Redesigning a Three-Helix Minibinder Against a Cyclic Nucleotide-Binding Protein

The target is a cyclic nucleotide-binding protein from Pseudonocardiaceae, and the sequence shown may be one domain of it. Proteins of this family recognise small signalling nucleotides such as cyclic AMP. The binder is an 81-residue minibinder with three helices and a short C-terminal tail. Structures and outcomes alike are computed, not measured: a model's score for the interface stands in for binding.

Target sequence: MASDAPKPGSEARFLRDTGPLGDLTDRELRRIVDSASRVTLPAHWSLIQEQTPGDACYILLSGTVAVFVGTERVAELGPGDVVGEVALRQGRLRSATVSTVEPVELLHIDGADLDKLVRELPALQRAIDATAVEHGAGSSER

Starting binder sequence: PARELFELFFRNYENMSPEERLRYFQRQIEFSRAMYREAKENGDDEEEIEEYEEMLREMDKMFWEVLAEAQENGNFFFVAR

Structure prediction before any mutation:
């Protein structure tokens, strides 16, 4: 995991080159970045706790997070990956726990802003759906 | 109500350094998440559960706003700049 976070102002280019958002245009990626807040977090920080409410979304710029369902580690996500697609999946309660395994830098998008972006950017909807299928799609159905 | 408890939380918070405030805030969010899960498992009144849910969303939103603003101003970083 030797990737450095992009410099401020270069986030859209980074997301185009890294992770599942590469099919979005530069303009679409800038829209996403402009709707987000860029923050850093230490190792072992709890981003998402399963069975609690939440509708925010996170996009990793550097570092790694681990995804748990119950006690089982089911995935690891890294730079470019999207975390917490809850608002798009009937997201009343989180389906998994997500914690940082090392210091990370990420973009935080509030749920209302995410809803607007997904409605306006079909490519974002598709990328989020593909990510959710990998680690969380079954959790939204019972 | 949950609003009153939330306001009391911020009154106790005011005398901490910025770094102490964010760690304290994170611990309080984690505690509140645990209380929420316990209340759900115990079958507590649905109205109380909804109040907890609203409080958690407000705390989370406030935490991220405070963190982003502090880091944008160069006051607080978890990793080397």
């Amino acid at each position: 995991m030797a990737s450095d976070a992009p410099k401020p102002g270069s986030e859209a280019r980074f997301l185009r080159d890294t992770g599942p958002l590469g099919d979005l245009t530069d303009r679409e990626l800038r829209r996403i970045v402009d709707s987000a807040s860029r923050v850093t977090l230490p190792a072992h920080w709890s981003l998402i706790q399963e069975q609690t409410p939440g509708d925010a979304c996170y996009i990793l710029l550097s570092g790694t997070v681990a995804v748990f369902v119950g006690t089982e580690r089911v995935a690891e996500l890294g730079p470019g990956d999207v975390v917490g697609e809850v608002a798009l999946r009937q997201g009343r309660l989180r389906s998994a726990t997500v914690s940082t395994v090392e210091p990370v830098e990420l973009l935080h998008i509030d749920g209302a802003d995410l809803d607007k972006l997904v409605r306006e950017l079909p490519a974002l909807q598709r990328a989020i759906d593909a990510t959710a299928v990998e680690h969380g799609a079954g959790s939204s159905e019972r | 109500p949950a609003r009153e408890l939330f306001e009391l939380f911020f009154r106790n918070y005011e005398n901490m350094s910025p770094e102490e405030r964010l760690r304290y805030f994170q611990r309080q969010i984690e505690f509140s998440r645990a209380m929420y899960r316990e209340a759900k498992e115990n079958g507590d009144d649905e109205e109380e559960i909804e109040e907890y849910e609203e409080m958690l969303r407000e705390m989370d939103k406030m935490f991220w706003e405070v963190l982003a603003e502090a880091q944008e101003n160069g006051n607080f970083f978890f990793v080397a700049r």

The site on the target has two parts. One is a strand, Ser37 to Leu41, with Tyr58 and His108 close by; the other is a set of loops that includes Trp45 and the stretch from Gln49 to Asp55. In the starting model, binder helix 2 lies over the loops. Helix 3 spans both parts, with binder Trp64 set among target Val39, Leu41, Leu47, Tyr58, Leu106 and His108. The binder's tail runs along target Thr40, Leu41 and Pro42. Each variant below is made from the best design so far and compared with it.

The first variant carries p.Ala68Ile, on helix 3. Ala68 only grazes target Ser37 and Val39. The variant outperforms the starting design in silico and becomes the best design so far. Ile68 now rests firmly against Ser37, and binder Arg57 gains contact with target Pro53. A likely reason is size: isoleucine offers more nonpolar surface than alanine.

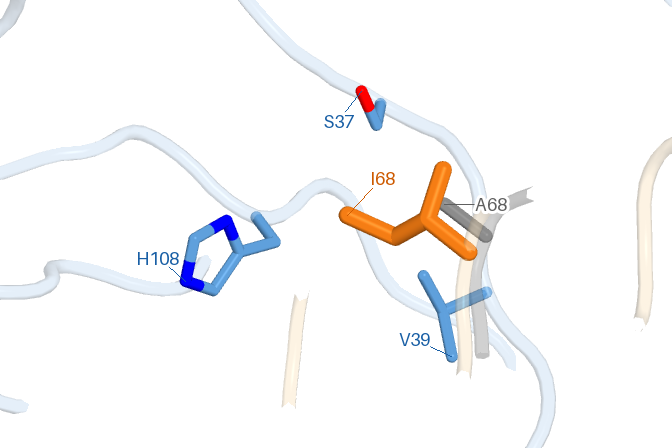
Binder p.Ala68Ile near target Ser37, Val39 and His108, with the old side chain in gray, the new one in orange and target residues in blue. Dashes in these pictures mark polar contacts in a single prediction; the text follows the consensus of the predictions, so the two can differ.

Next come p.Phe25Ala + p.Arg33Val, both on helix 2. Phe25 has no lasting contact with the target, while Arg33 lies against target Gln49 and Thr52. The pair is predicted to improve binding and is carried forward. Val33 keeps Thr52 but gives up Gln49, and binder Lys40 now hydrogen-bonds to the backbone of target Gln51. Valine's small nonpolar side chain probably suits Thr52, though the two mutations cannot be separated here.

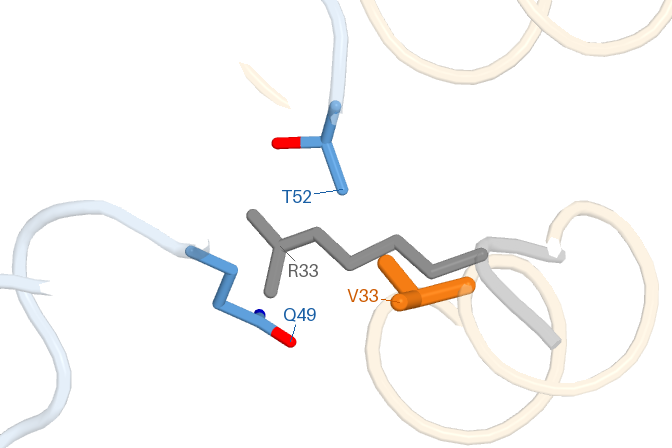
Binder p.Arg33Val near target Gln49 and Thr52.

The variant p.Arg23His + p.Gln71Leu changes one residue on helix 2 and one on helix 3. Arg23 touches nothing on the target; the side chain of Gln71 hydrogen-bonds to the backbone of Thr40. Computed binding goes down by a large margin, so the best design so far stands. Leu71 leans on target Val39 instead, and the hydrogen bond is gone. Leucine cannot replace it, which may explain much of the loss, but the two mutations came together.

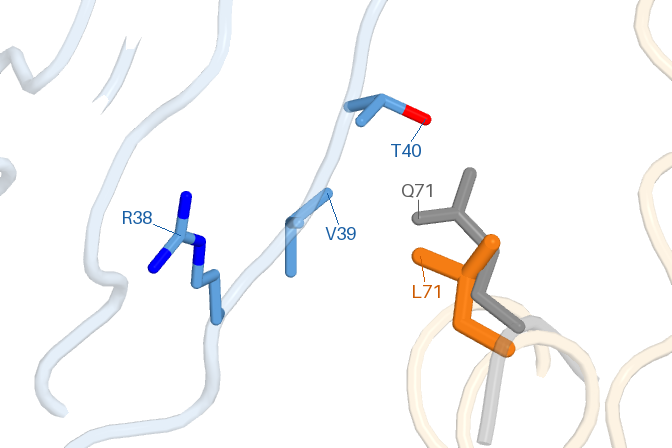
Binder p.Gln71Leu near target Arg38, Val39 and Thr40.

In the tail, p.Phe78Trp + p.Val79Leu alters two neighbours. Phe78 sits against target Pro42 and Trp45, and Val79 against Thr40 and Leu41. This variant is predicted to bind more weakly and is set aside. Trp78 loses its target contacts, whereas Leu79 holds Thr40 and reaches Pro42. The larger tryptophan may not fit where phenylalanine did, though the pair leaves each share unknown.

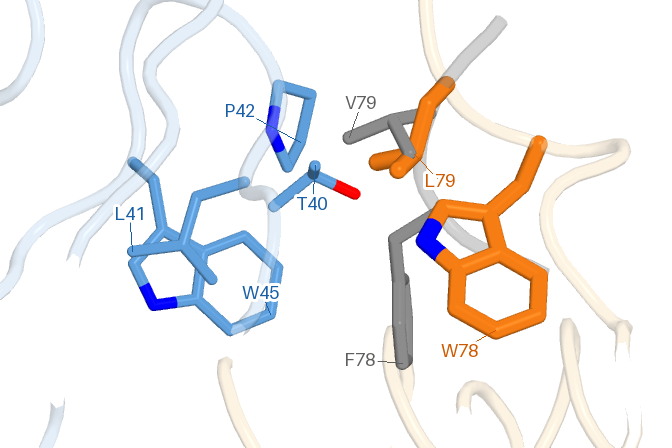
Binder p.Phe78Trp and p.Val79Leu near target Thr40, Leu41, Pro42 and Trp45.

The mutation p.Lys61Arg, on helix 3, replaces one positive charge with another. Lys61 comes only marginally near target Asp110. Computed binding is essentially unchanged, and the mutation is not carried forward. Arg61 does form a salt bridge with Asp110, but the gain may be offset by the cost of stripping water from two charged groups.

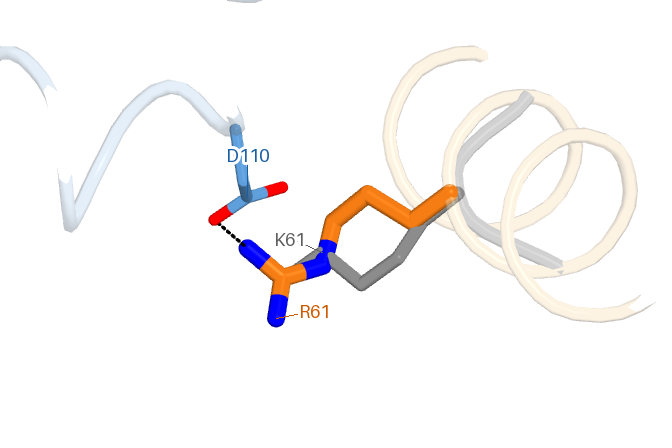
Binder p.Lys61Arg near target Asp110.

Position 33 returns with p.Val33Gly, which removes the side chain resting on target Thr52. The variant underperforms the best design so far in silico. Gly33 scarcely reaches Thr52, and two hydrogen bonds disappear: Arg37 to the backbone of target Glu50, and Lys40 to the backbone of Gln51. Without a side chain, glycine has little to offer Thr52, and it also tends to loosen a helix.

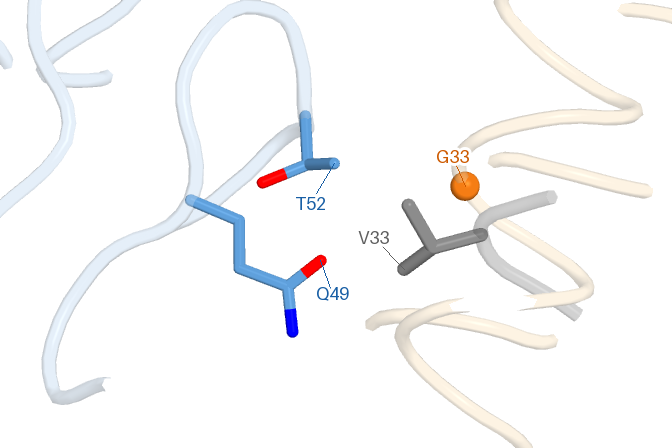
Binder p.Val33Gly near target Gln49 and Thr52.

On helix 3, p.Phe63Asp acts on a residue that lies against target Trp45. The variant is predicted to impair binding severely. The model now places the binder differently on the target, and Asp63 has no lasting contact there. A charged side chain is a poor partner for the aromatic face of a tryptophan, which is the probable cause.

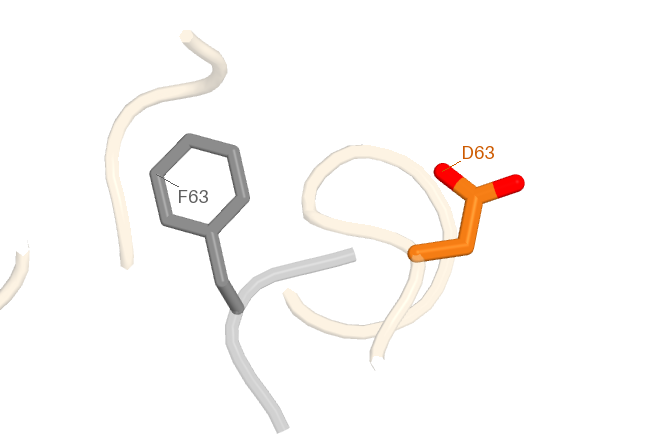
Binder p.Phe63Asp, with the old binder laid onto the new pose and no target residue close enough to draw.

A milder change at the same position comes in p.Phe63Val + p.Glu72Met. Phe63 meets Trp45 as before, and Glu72, also on helix 3, just grazes target Ser37. The result is weaker predicted binding, and the best design so far is kept. Val63 still touches Trp45, but Met72 has no steady contact. Valine is smaller than phenylalanine and not aromatic, a plausible handicap beside Trp45, though Met72 may share the blame.

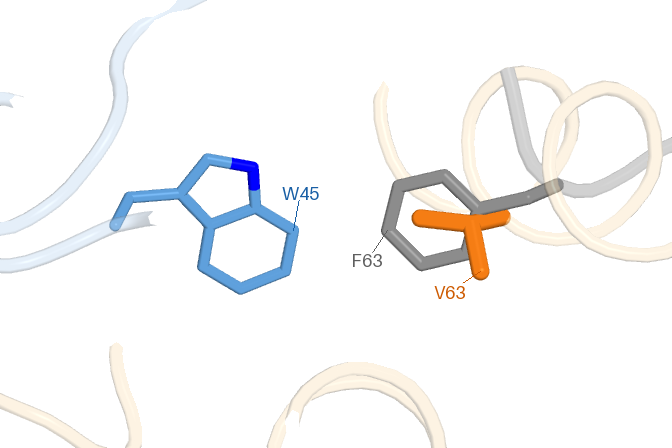
Binder p.Phe63Val near target Trp45.

Four mutations are combined in p.Ile29Thr + p.Arg57Ala + p.Leu67Asn + p.Glu72Asp. Ile29 grazes target Gln49, Arg57 rests on Pro53, Leu67 covers Val39, and Glu72 grazes Ser37. Computed binding goes down sharply. The binder shifts to a different pose, and none of the four new residues holds a steady contact. Polar asparagine in place of leucine probably suits Val39 poorly, but no single mutation can be held responsible.

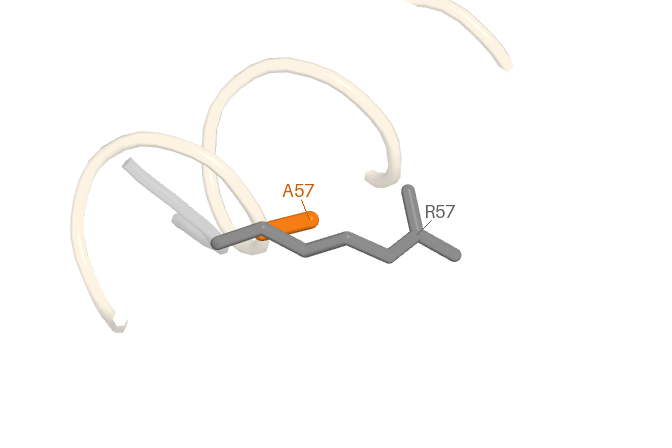
Binder p.Arg57Ala, with the old binder laid onto the new pose and no target residue close enough to draw.

Another set of four is p.Glu7Arg + p.Glu30Pro + p.Arg37Met + p.Lys61Arg. Glu7 and Glu30 have no lasting target contact, Arg37 hydrogen-bonds to the backbone of target Glu50, and Lys61 only grazes Asp110. The variant outperforms the best design so far in silico and replaces it. Met37 trades the hydrogen bond for contact with target Gln51; the other three new residues touch nothing steadily. The contacts do not show which mutation helps.

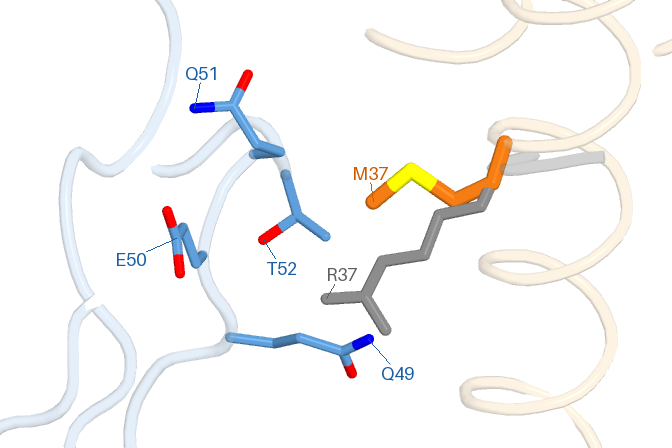
Binder p.Arg37Met near target Gln49, Glu50, Gln51 and Thr52.

Now p.Gln71Leu is made alone. Gln71 still hydrogen-bonds to the backbone of target Thr40. The variant is predicted to bind far more weakly. The model gives no trustworthy placement, so new contacts cannot be read. Since leucine cannot form the lost hydrogen bond, the polar side chain appears to matter here.

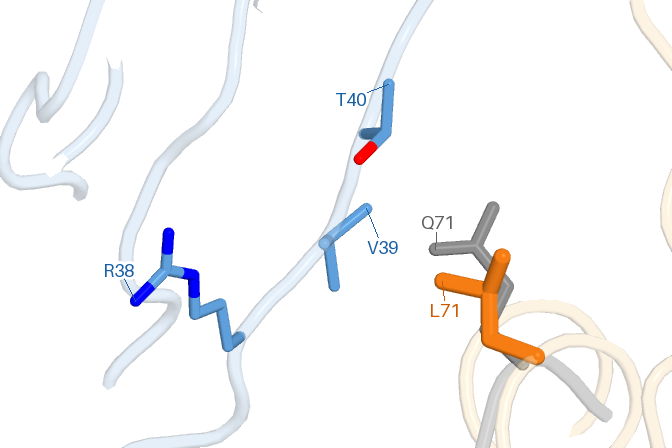
Binder p.Gln71Leu near target Arg38, Val39 and Thr40.

The variant p.Glu50Thr + p.Leu56Ile + p.Ile68Val + p.Glu72Asp changes four residues of helix 3. Glu50 is free of the target, Leu56 rests on Pro53, Ile68 touches Ser37, Val39 and His108, and Glu72 grazes Ser37. It underperforms in silico. Ile56 keeps Pro53, but Val68 retains only Ser37. The shorter valine may cover less of the strand, though four mutations share the outcome.

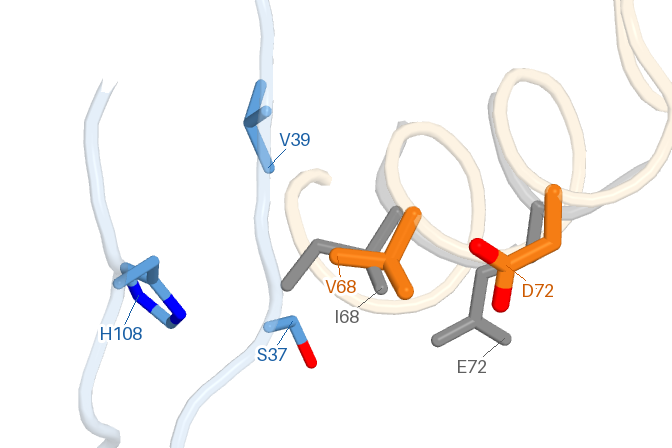
Binder p.Ile68Val and p.Glu72Asp near target Ser37, Val39 and His108.

Next, p.Arg23His stands alone on helix 2, where Arg23 has no lasting contact with the target. Computed binding goes down. His23 has no contact either, so the interface does not explain the result.

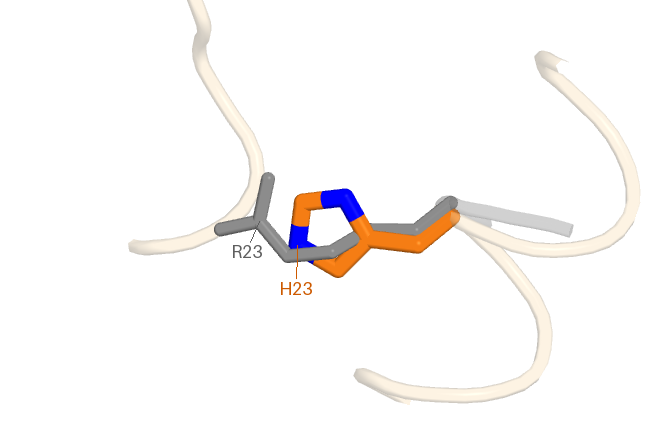
Binder p.Arg23His, with no target residue close enough to draw.

Likewise, p.Phe63Val is made by itself, replacing the phenylalanine that lies against target Trp45. Binding is predicted to weaken. Val63 hardly meets Trp45, and Ile68 loses His108, while Trp64, Leu67 and Gln71 each pick up a contact that does not make up the difference. The smaller, non-aromatic side chain probably leaves Trp45 less well covered.

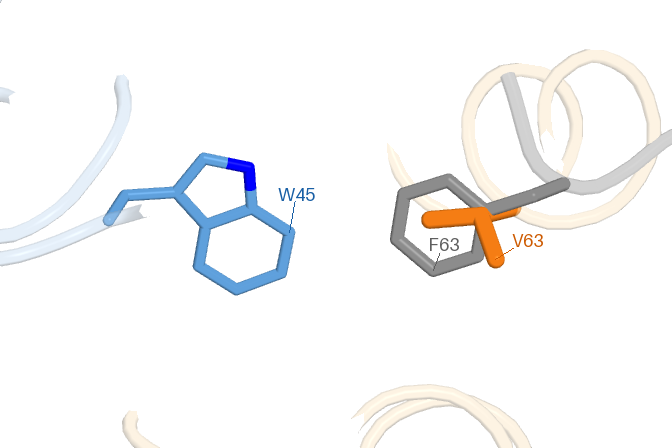
Binder p.Phe63Val near target Trp45.

On helix 3, p.Glu53Met changes a residue that rests on target Pro53. The variant is predicted to bind much more weakly. Yet Met53 still rests on Pro53, so that contact cannot account for the drop. Loss of the negative charge is a possible cause, although no charged partner is seen in the contacts.

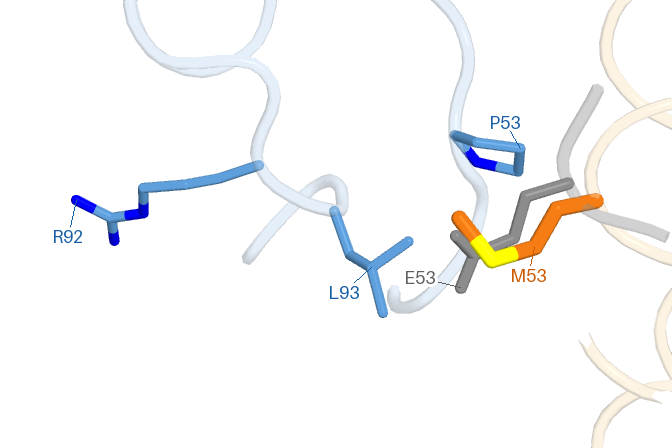
Binder p.Glu53Met near target Pro53, Arg92 and Leu93.

The same glutamate, with the same contact, is replaced in p.Glu53Gly. Again computed binding goes down by a large margin. Gly53 scarcely reaches Pro53. Like methionine, glycine lacks the negative charge, which fits both results without proving the cause.

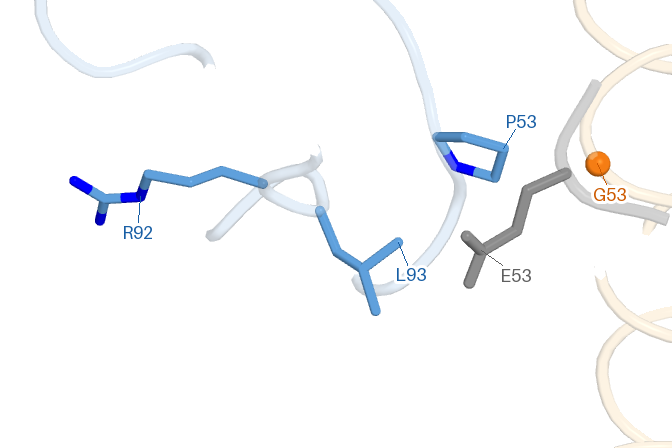
Binder p.Glu53Gly near target Pro53, Arg92 and Leu93.

The variant p.Met37Tyr + p.Leu56Met + p.Ile68Thr + p.Phe76Leu spans helix 2, helix 3 and the tail. Met37 touches target Gln51, Leu56 touches Pro53, Ile68 touches Ser37, Val39 and His108, and Phe76 touches Thr40. It underperforms by a wide margin in silico. The model cannot place this binder reliably, so the new contacts are unknown. Threonine is more polar than isoleucine and may suit the strand less, but the mutations cannot be told apart.

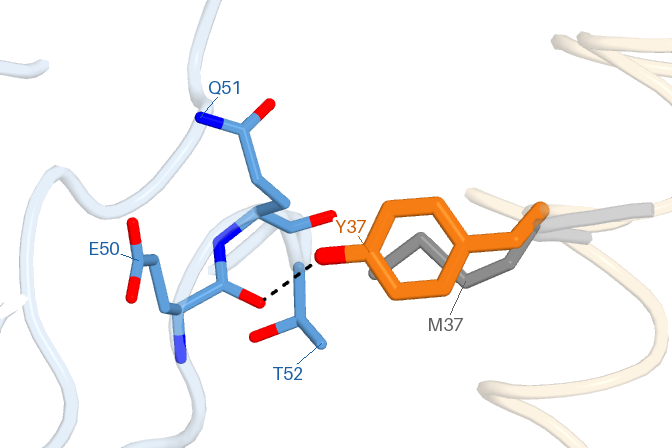
Binder p.Met37Tyr near target Glu50, Gln51 and Thr52.

In p.Glu72Phe, the glutamate that grazes target Ser37 becomes a large aromatic residue. The variant is predicted to impair binding and is not kept. Phe72 makes no steady contact, so its added bulk gains nothing visible at the interface; the contacts explain no more than that.

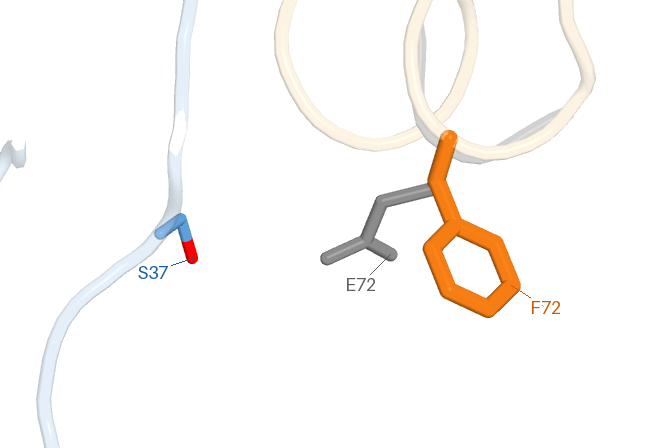
Binder p.Glu72Phe near target Ser37.

The overall best is therefore the design carrying p.Glu7Arg + p.Phe25Ala + p.Glu30Pro + p.Arg33Val + p.Arg37Met + p.Lys61Arg + p.Ala68Ile. It outperforms the starting design by a large margin in silico, and its modelled interface is confident.

Final binder sequence: PARELFRLFFRNYENMSPEERLRYAQRQIPFSVAMYMEAKENGDDEEEIEEYEEMLREMDRMFWEVLIEAQENGNFFFVAR

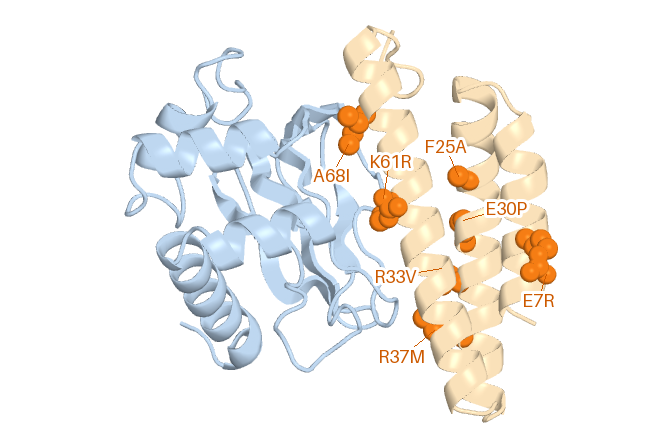
The whole final complex, with the target in pale blue, the binder in pale orange and the side chains that differ from the start as orange spheres.

Taken together, the predictions favor a binder that covers the target's strand with nonpolar side chains and keeps a few polar ones in set places. On helix 3, Ile68 improves on alanine against Ser37 and Val39; valine and threonine appear there only in weaker combinations. Trp64 and Leu67 cover the same strand, but Trp64 is never varied and Leu67 only within a group. Position 71 needs a side chain that can hydrogen-bond to the backbone of Thr40, and leucine fails there both times. Position 63 wants a large aromatic residue against Trp45: valine is weaker, and aspartate much weaker still.

Over the loops, a small nonpolar residue at position 33 suits Thr52, and glycine is best avoided. Glu53 is worth keeping, since both replacements cost a great deal, even the one that keeps its contact with Pro53. Methionine at position 37 belongs to a successful set, but its own share is unknown. In the tail, Phe78 and Val79 are safer left alone, as changing them together weakens predicted binding. Arg23 and Glu72 also deserve caution: single mutations there do harm that the contacts do not explain. Nor does a new contact guarantee a gain, as the salt bridge from Arg61 to Asp110 shows.